Scientist: A tyrosine on a beta strand sits in the middle of this site, on a DUF2007 domain-containing protein from Bacillota.

The target sequence is: MWTVVYIAPNRARAETLKEKLVSEGVLVTIRSAGVPHQNSGGAVEILVPESEAEEAHEILTSTVLV

The starting minibinder, 82 residues long, is: PIRYADELGLSDEEVREFADHFGLSDDEFNFFAEIALRQKSPDLAYLFIVDFLGPENVKNVDIRGDSVEGKIFRKILVKVAQ

Computed backbone of the complex, before any changes:
């Protein structure tokens, strides 16, 4: 079962984070979040299997911590 | 129009000051706030703040400080944690 772990501000950012997660061995898909796109073409959800959600969270948050 | 001031416990003046600081229109602020508040954890809400505003614009913001931007970041993170 797929679950949303993060909502990116645009597809380019979502693709970059998807590539990071895939490189760490996580199964990933992305989809439009359906939020208004005044400046960016809309928010994009990043989804992973529920069993991998905790690992995906750790990977994504380590990306922010420099 | 600004839509999220009440939900975040902020005055319209505080929201306007924040938006002016980062060069955001009302629509851009509403998009920012809506997506930030939908994140799954405070750590991921912070990732979104950095992704949306840019790391160069966020790195100097002390979320424990007295600035409007720091206050609003804290309000978002607290709300997400609830």

How does the binder meet that tyrosine?

Colleague: All the structures and binding effects we discuss are computed predictions, not measurements. The tyrosine is the target's Tyr6, and the binder surrounds it with Gln39, from a loop, and Leu44, Leu47, Phe48 and Asp51, from helix 4. Alongside, Phe31 and Ile35 of binder helix 3 lie against the target's Val35 and Ala43.

Scientist: What does Ser41Asp/Lys71Arg do to the binder?

Colleague: It is predicted to be neutral, so the starting design remains the current lead. Like the serine, Asp41 hydrogen-bonds from the binder's loop to target His57, which may be why little changes. Position 71, in helix 6, has no lasting target contact either way.

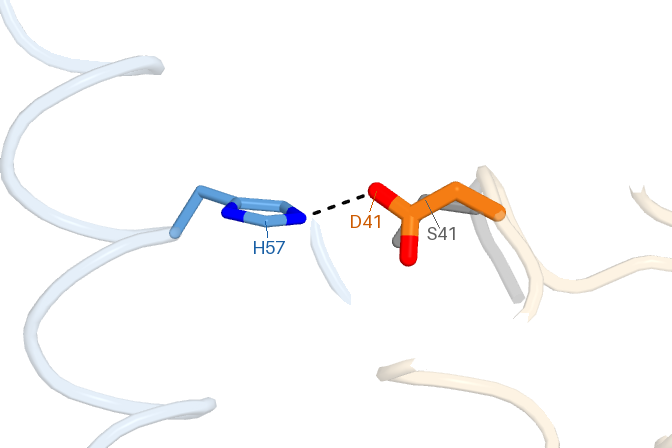
Ser41Asp is shown beside target His57, with the old side chain gray, the new one orange and target residues blue. Dashes in these pictures mark polar contacts in a single prediction; the discussion ignores those that don't recur across predictions.

Scientist: And Phe31Val/Lys40Thr?

Colleague: That variant is also predicted to be neutral and is not kept. The smaller Val31 gives up the target's Pro9, Val35, Gly42 and Ala43 and touches His37 instead. In the loop, Thr40 loses target Val4 but hydrogen-bonds to the Val5 backbone, so one swap might offset the other.

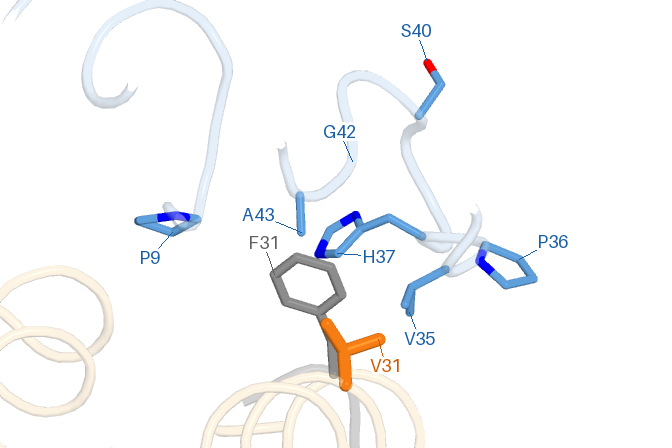
Phe31Val is shown with target Pro9, Val35, His37, Gly42 and Ala43.

Scientist: How does Ser41Ala/Phe48Gly fare?

Colleague: It is predicted to be strongly deleterious, and no reliable bound arrangement emerges. Alanine cannot make the serine's hydrogen bond to target His57. Glycine removes the ring that rests on target Tyr6 and Pro9, and tends to destabilize helices. Either swap could contribute.

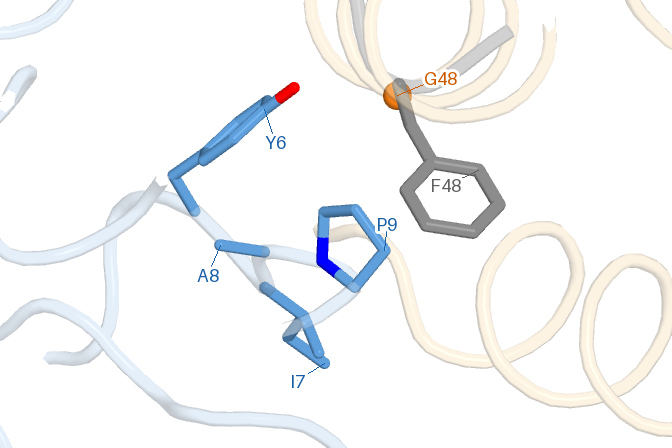
Phe48Gly is shown with target Tyr6, Ile7, Ala8 and Pro9.

Scientist: What about Ile35Met/Lys40Tyr?

Colleague: The prediction is neutral, and the lead stays. Met35 holds on to the target's Val35 and Ala43 but not Ile7, while Tyr40 keeps target Val5 and trades Val4 for His57. Both positions seem to accept some change of shape.

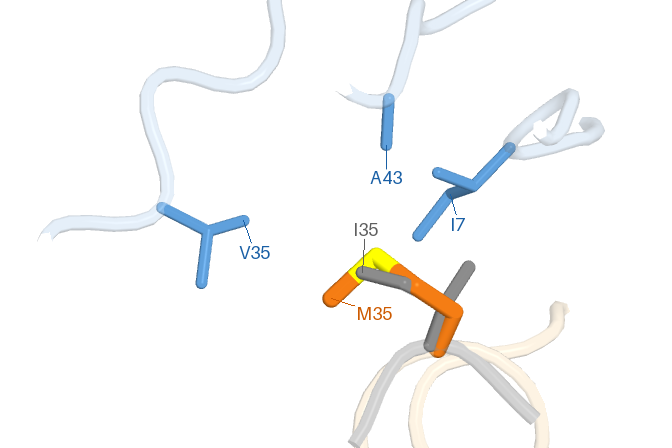
Ile35Met is shown with target Ile7, Val35 and Ala43.

Scientist: And Glu34Lys/Arg38Phe, both in helix 3?

Colleague: Together they are predicted to be deleterious. Both new side chains settle against target Val35, which the old ones only graze, but the binder's Asp43 and Leu44 lose target Thr61, and its Lys40 loses target Val5. The local gain may cost a better fit elsewhere.

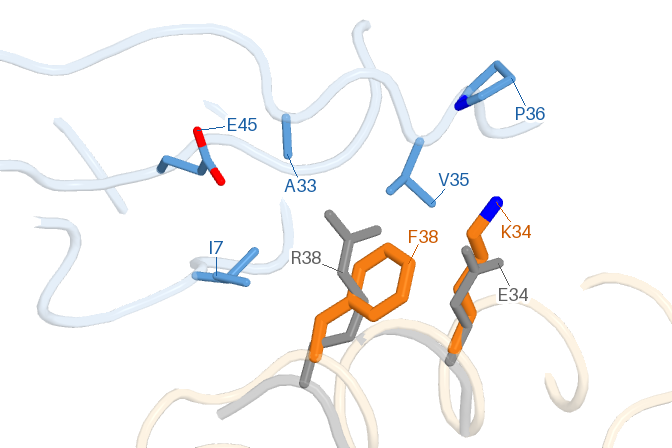
Glu34Lys/Arg38Phe is shown with target Ile7, Ala33, Val35 and Glu45.

Scientist: What happens with Gln39Leu/Lys40Trp in the loop?

Colleague: That pair is predicted to be deleterious. Leu39 still lies against target Tyr6 and Ile7, but lacks the amide that hydrogen-bonds to the Ile7 backbone. Trp40 gains a bond to the target's Val5 backbone and contact with His57, while losing Val4. Leaving a strand backbone group without its partner is a plausible cost, though neither swap is isolated.

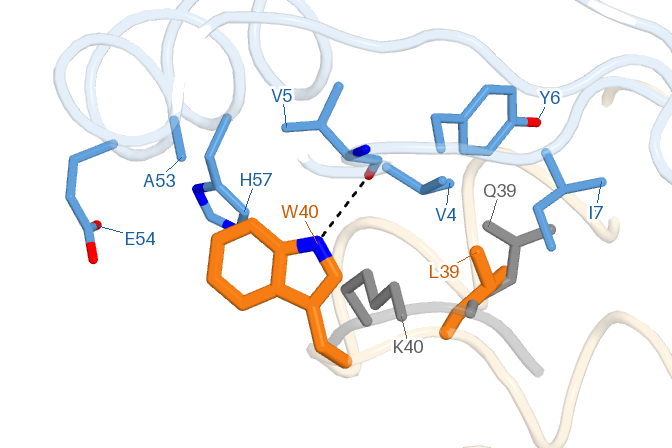
Gln39Leu/Lys40Trp is shown with target Val4, Val5, Tyr6, Ile7 and His57.

Scientist: How about Glu34Trp/Leu44Asn?

Colleague: It is predicted to be neutral and is not carried forward. Asn44 replaces leucine's packing against target Tyr6, His57, Leu60 and Thr61 with hydrogen bonds to His57 and the Val5 backbone. Trp34 reaches target Ala43, and the binder's Arg38 forms a salt bridge with target Glu45. These gains may compensate for the lost nonpolar contact.

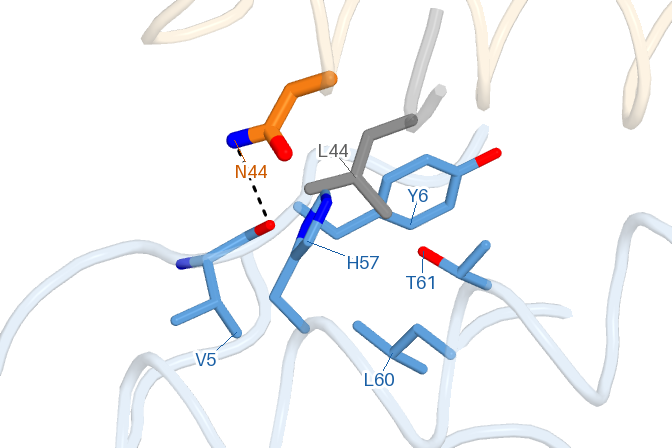
Leu44Asn is shown with target Val5, Tyr6, His57, Leu60 and Thr61.

Scientist: And Gln39Asp/Phe48Leu?

Colleague: The predicted effect is strongly deleterious, with no dependable model of the complex. Aspartate is charged and shorter than glutamine, so it may miss the target's Ile7 backbone. Leucine lacks the flat aromatic face that Phe48 offers target Tyr6 and Pro9. Both explanations are inferences.

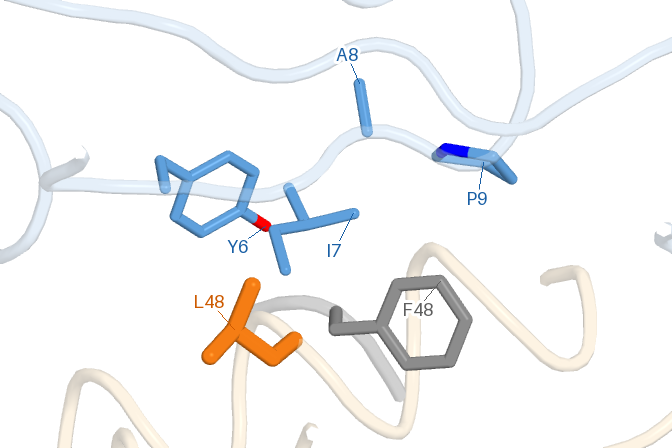
Phe48Leu is shown with target Tyr6, Ile7, Ala8 and Pro9.

Scientist: What does Ser41Arg/Phe48Val do?

Colleague: It too is predicted to be strongly deleterious. The binder shifts on the target, and Arg41 touches target His57 without a hydrogen bond. Val48 still meets target Tyr6, but loses its backbone hydrogen bond to that residue and its contact with Pro9. Replacing Phe48 looks like a common cause, although another swap always accompanies it.

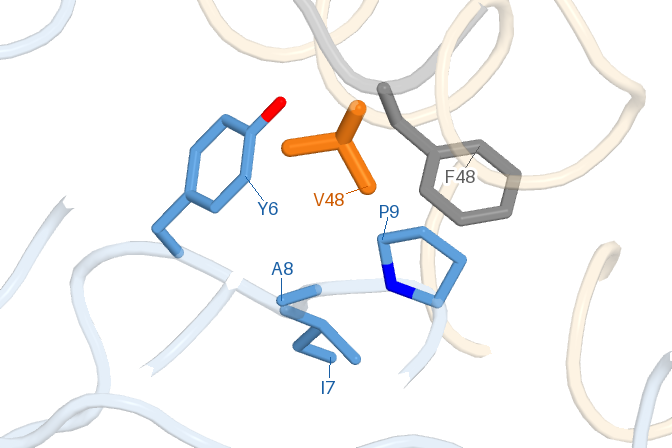
Phe48Val is shown with target Tyr6, Ile7, Ala8 and Pro9.

Scientist: And Gln39Met/Leu44His?

Colleague: This variant is predicted to be strongly deleterious, and the binder cannot be placed with confidence. Methionine cannot reproduce glutamine's bond to the target's Ile7 backbone, and a rigid histidine may fit poorly between target Tyr6 and His57. Polarity alone at position 44 is an unlikely explanation, given the neutral variant containing asparagine.

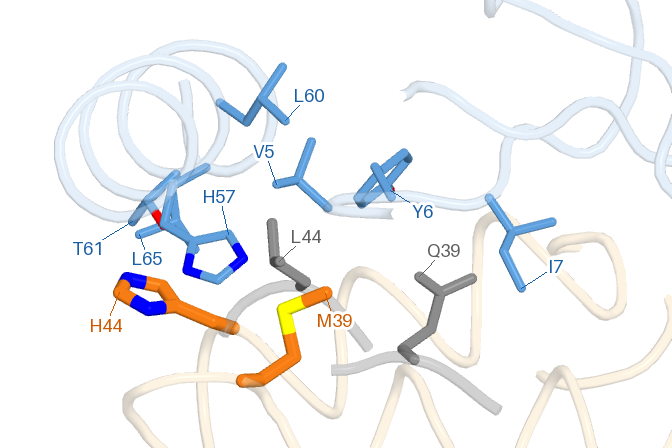
Gln39Met/Leu44His is shown with target Tyr6, Ile7, His57, Leu60 and Thr61.

Scientist: How does Glu28Asp/Lys40Pro fare?

Colleague: It is predicted to be beneficial and becomes the current lead. In helix 3, Glu28 only brushes target Asn39, whereas the shorter Asp28 hydrogen-bonds to target His37. Pro40 keeps target Val5 and may stiffen the binder's loop. The binder's Asp27 also bonds to the target's Gln38 backbone, Arg38 pairs with target Glu45, and Phe52 reaches His37, though Asp43 loosens from target Thr61. The credit cannot be divided between the swaps.

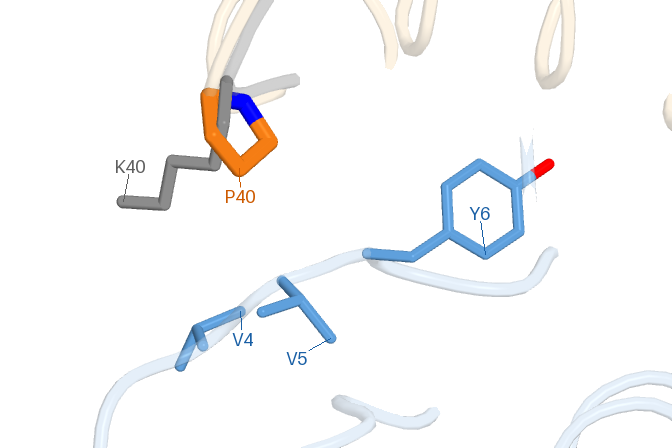
Lys40Pro is shown with target Val4, Val5 and Tyr6.

Scientist: On that lead, what about Leu44Gln/Asp51Val?

Colleague: Those swaps are predicted to be strongly deleterious. Gln44 hydrogen-bonds to target His57 and the Val5 backbone, much as asparagine does. Val51 touches target Val64 but forfeits aspartate's hydrogen bond to Tyr6, salt bridge with Arg13 and contact with Pro9. The binder's Phe48 backbone also loses its bond to Tyr6. I suspect the missing carboxylate, without being able to clear Gln44.

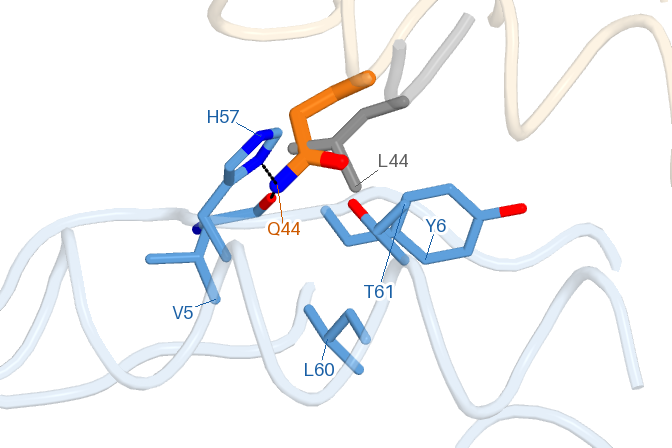
Leu44Gln is shown with target Val5, Tyr6, His57, Leu60 and Thr61.

Scientist: And Asp43Glu/Glu69Pro?

Colleague: The pair is predicted to be beneficial, and both swaps join the lead. In helix 4, the longer Glu43 rests against target His57, which aspartate hardly reaches, and the binder's Asp28 adds a hydrogen bond to target Gln38. Position 69, in helix 6, makes no persistent target contact before or after, but an indirect effect is possible.

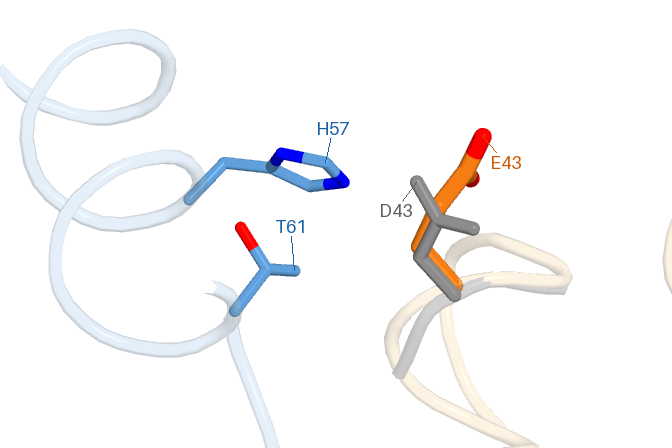
Asp43Glu is shown with target His57 and Thr61.

Scientist: What happens with Gln39Glu/Leu47Phe?

Colleague: It is predicted to be strongly deleterious. Glu39 retains glutamine's contacts, including the bond to the target's Ile7 backbone, but brings an acidic group to the strand. Phe47 exchanges target Leu60 and Val64 for Leu65, and the binder's Phe48 and Asp51 both lose their hydrogen bonds to target Tyr6. The larger ring, the charge or both may disturb the fit around the tyrosine.

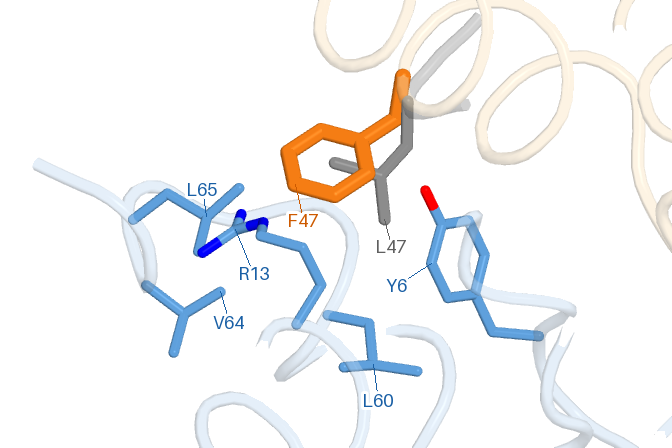
Leu47Phe is shown with target Tyr6, Leu60, Val64 and Leu65.

Scientist: How about Glu7Val/Glu34Gln?

Colleague: This one is predicted to be beneficial and takes over as the current lead. Binder position 7, in helix 1, has no stable target contact, and Gln34 touches target Val35 just as glutamate does. The binder's Phe31 even loses target Pro36. Both swaps remove negative charge, but the contacts do not explain the gain.

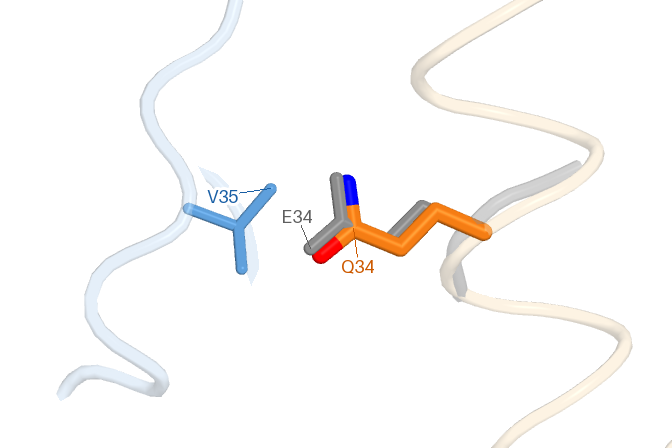
Glu34Gln is shown with target Val35.

Scientist: And Asp28Tyr/Leu47Met?

Colleague: The prediction is deleterious. Tyr28 leans on target His37 without aspartate's hydrogen bonds to His37 and Gln38, and the binder's Phe52 loses that histidine. Met47 keeps target Tyr6 and Leu60 but trades Val64 for Leu17. The target's loop may prefer a small polar partner to a ring.

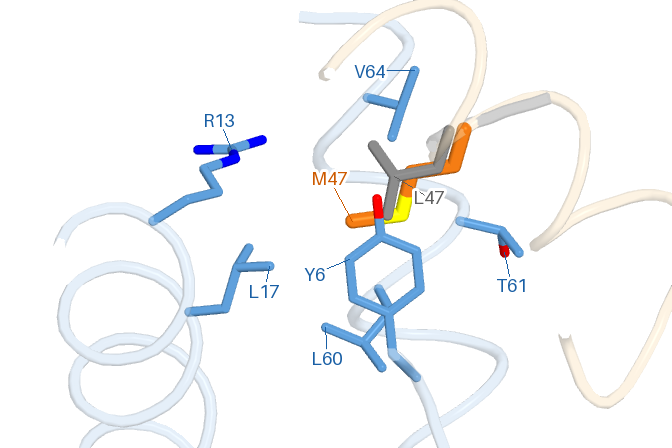
Leu47Met is shown with target Tyr6, Leu17, Leu60 and Val64.

Scientist: What does Asp28Trp/Leu47Tyr do?

Colleague: It is likewise predicted to be deleterious. Trp28 touches target His37 but gives up the same hydrogen bonds. Tyr47 leaves target Val64 and reaches Leu17 and Leu65, while the binder's Phe48 backbone loses its bond to target Tyr6. New bonds from the binder's Asp27 to target His37, and from Arg38 to the target's Ala33 backbone, apparently do not compensate.

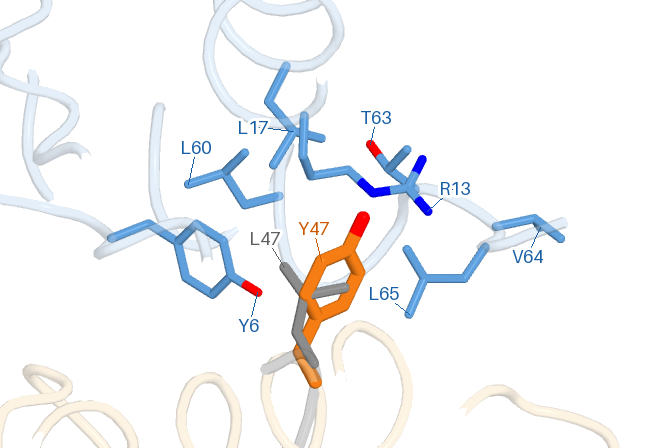
Leu47Tyr is shown with target Tyr6, Leu17, Leu60, Val64 and Leu65.

Scientist: And Phe48Glu/Phe52Leu, in helix 4?

Colleague: That variant is predicted to be strongly deleterious, with no trustworthy placement of the binder. Glu48 puts a charge where a ring covers target Tyr6 and Pro9, and Leu52 removes the ring beside target His37. Burying a carboxylate against that largely nonpolar patch would probably be costly.

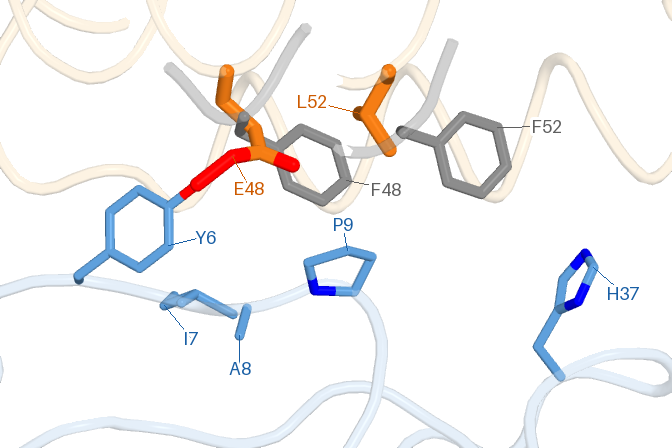
Phe48Glu/Phe52Leu is shown with target Tyr6, Pro9 and His37.

Scientist: How does Leu44Phe/Leu47Phe fare?

Colleague: It is predicted to be deleterious, so the lead stands. Phe44 meets the same target residues as leucine, but Phe47 loses target Leu60, and the binder's Ser41 loses its bond to target His57. The rings may be too bulky for the space between the target's strand and helix.

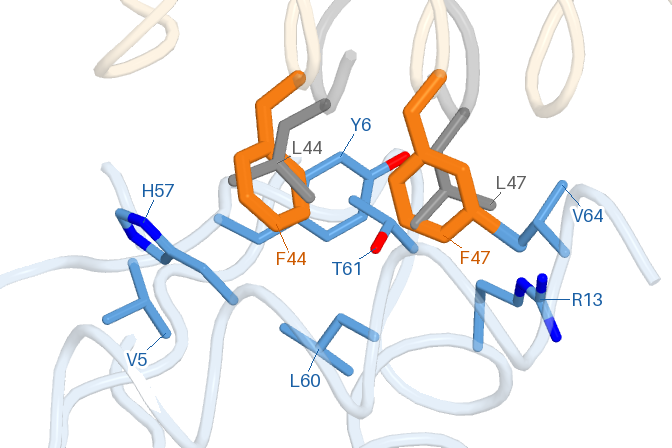
Leu44Phe/Leu47Phe is shown with target Tyr6, His57, Leu60, Thr61 and Val64.

Scientist: Which design comes out best overall?

Colleague: The one carrying Glu7Val/Glu28Asp/Glu34Gln/Lys40Pro/Asp43Glu/Glu69Pro. Relative to the start, that combination is predicted to be strongly beneficial, and its interface is modelled with confidence.

Its sequence is: PIRYADVLGLSDEEVREFADHFGLSDDDFNFFAQIALRQPSPELAYLFIVDFLGPENVKNVDIRGDSVPGKIFRKILVKVAQ

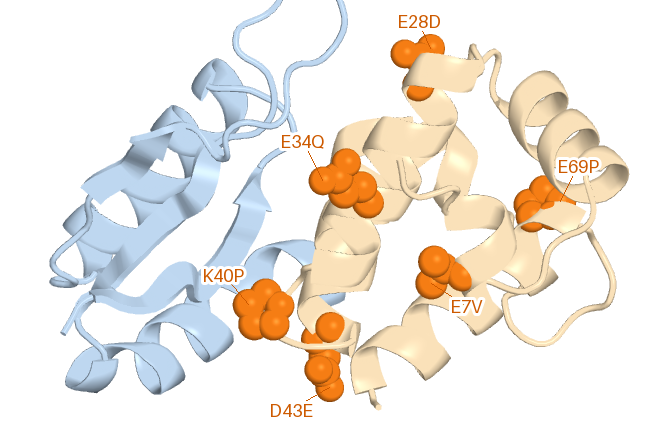
The final complex is shown with the target pale blue, the binder pale orange and the side chains that differ from the start as orange spheres.

Scientist: So what does this target want from a binder?

Colleague: The predictions favor a close fit around its Tyr6, though paired swaps make each position's preference an inference. On the binder, that means aromatic Phe48 against target Tyr6 and Pro9, Leu47 against Tyr6, Leu60 and Val64, and acidic Asp51 linking Tyr6 with Arg13. Gln39 supplies an uncharged amide for the target's Ile7 backbone. Leucine suits position 44, although asparagine is tolerated in one pairing.

Around that core, they favor nonpolar side chains at binder positions 31 and 35 near target Val35, Arg38 opposite target Glu45, and Ser41 and Glu43 beside target His57. The short, acidic Asp28 bonds to the target's His37 and Gln38, with the binder's Phe52 also against that histidine. Position 40 accepts several side chains, with proline in the best design.

The variants predicted to weaken binding suggest what to avoid: replacing Phe48, Gln39 or Asp51, putting rings at position 28, putting longer or bulkier side chains at position 47, and combining Lys34 with Phe38.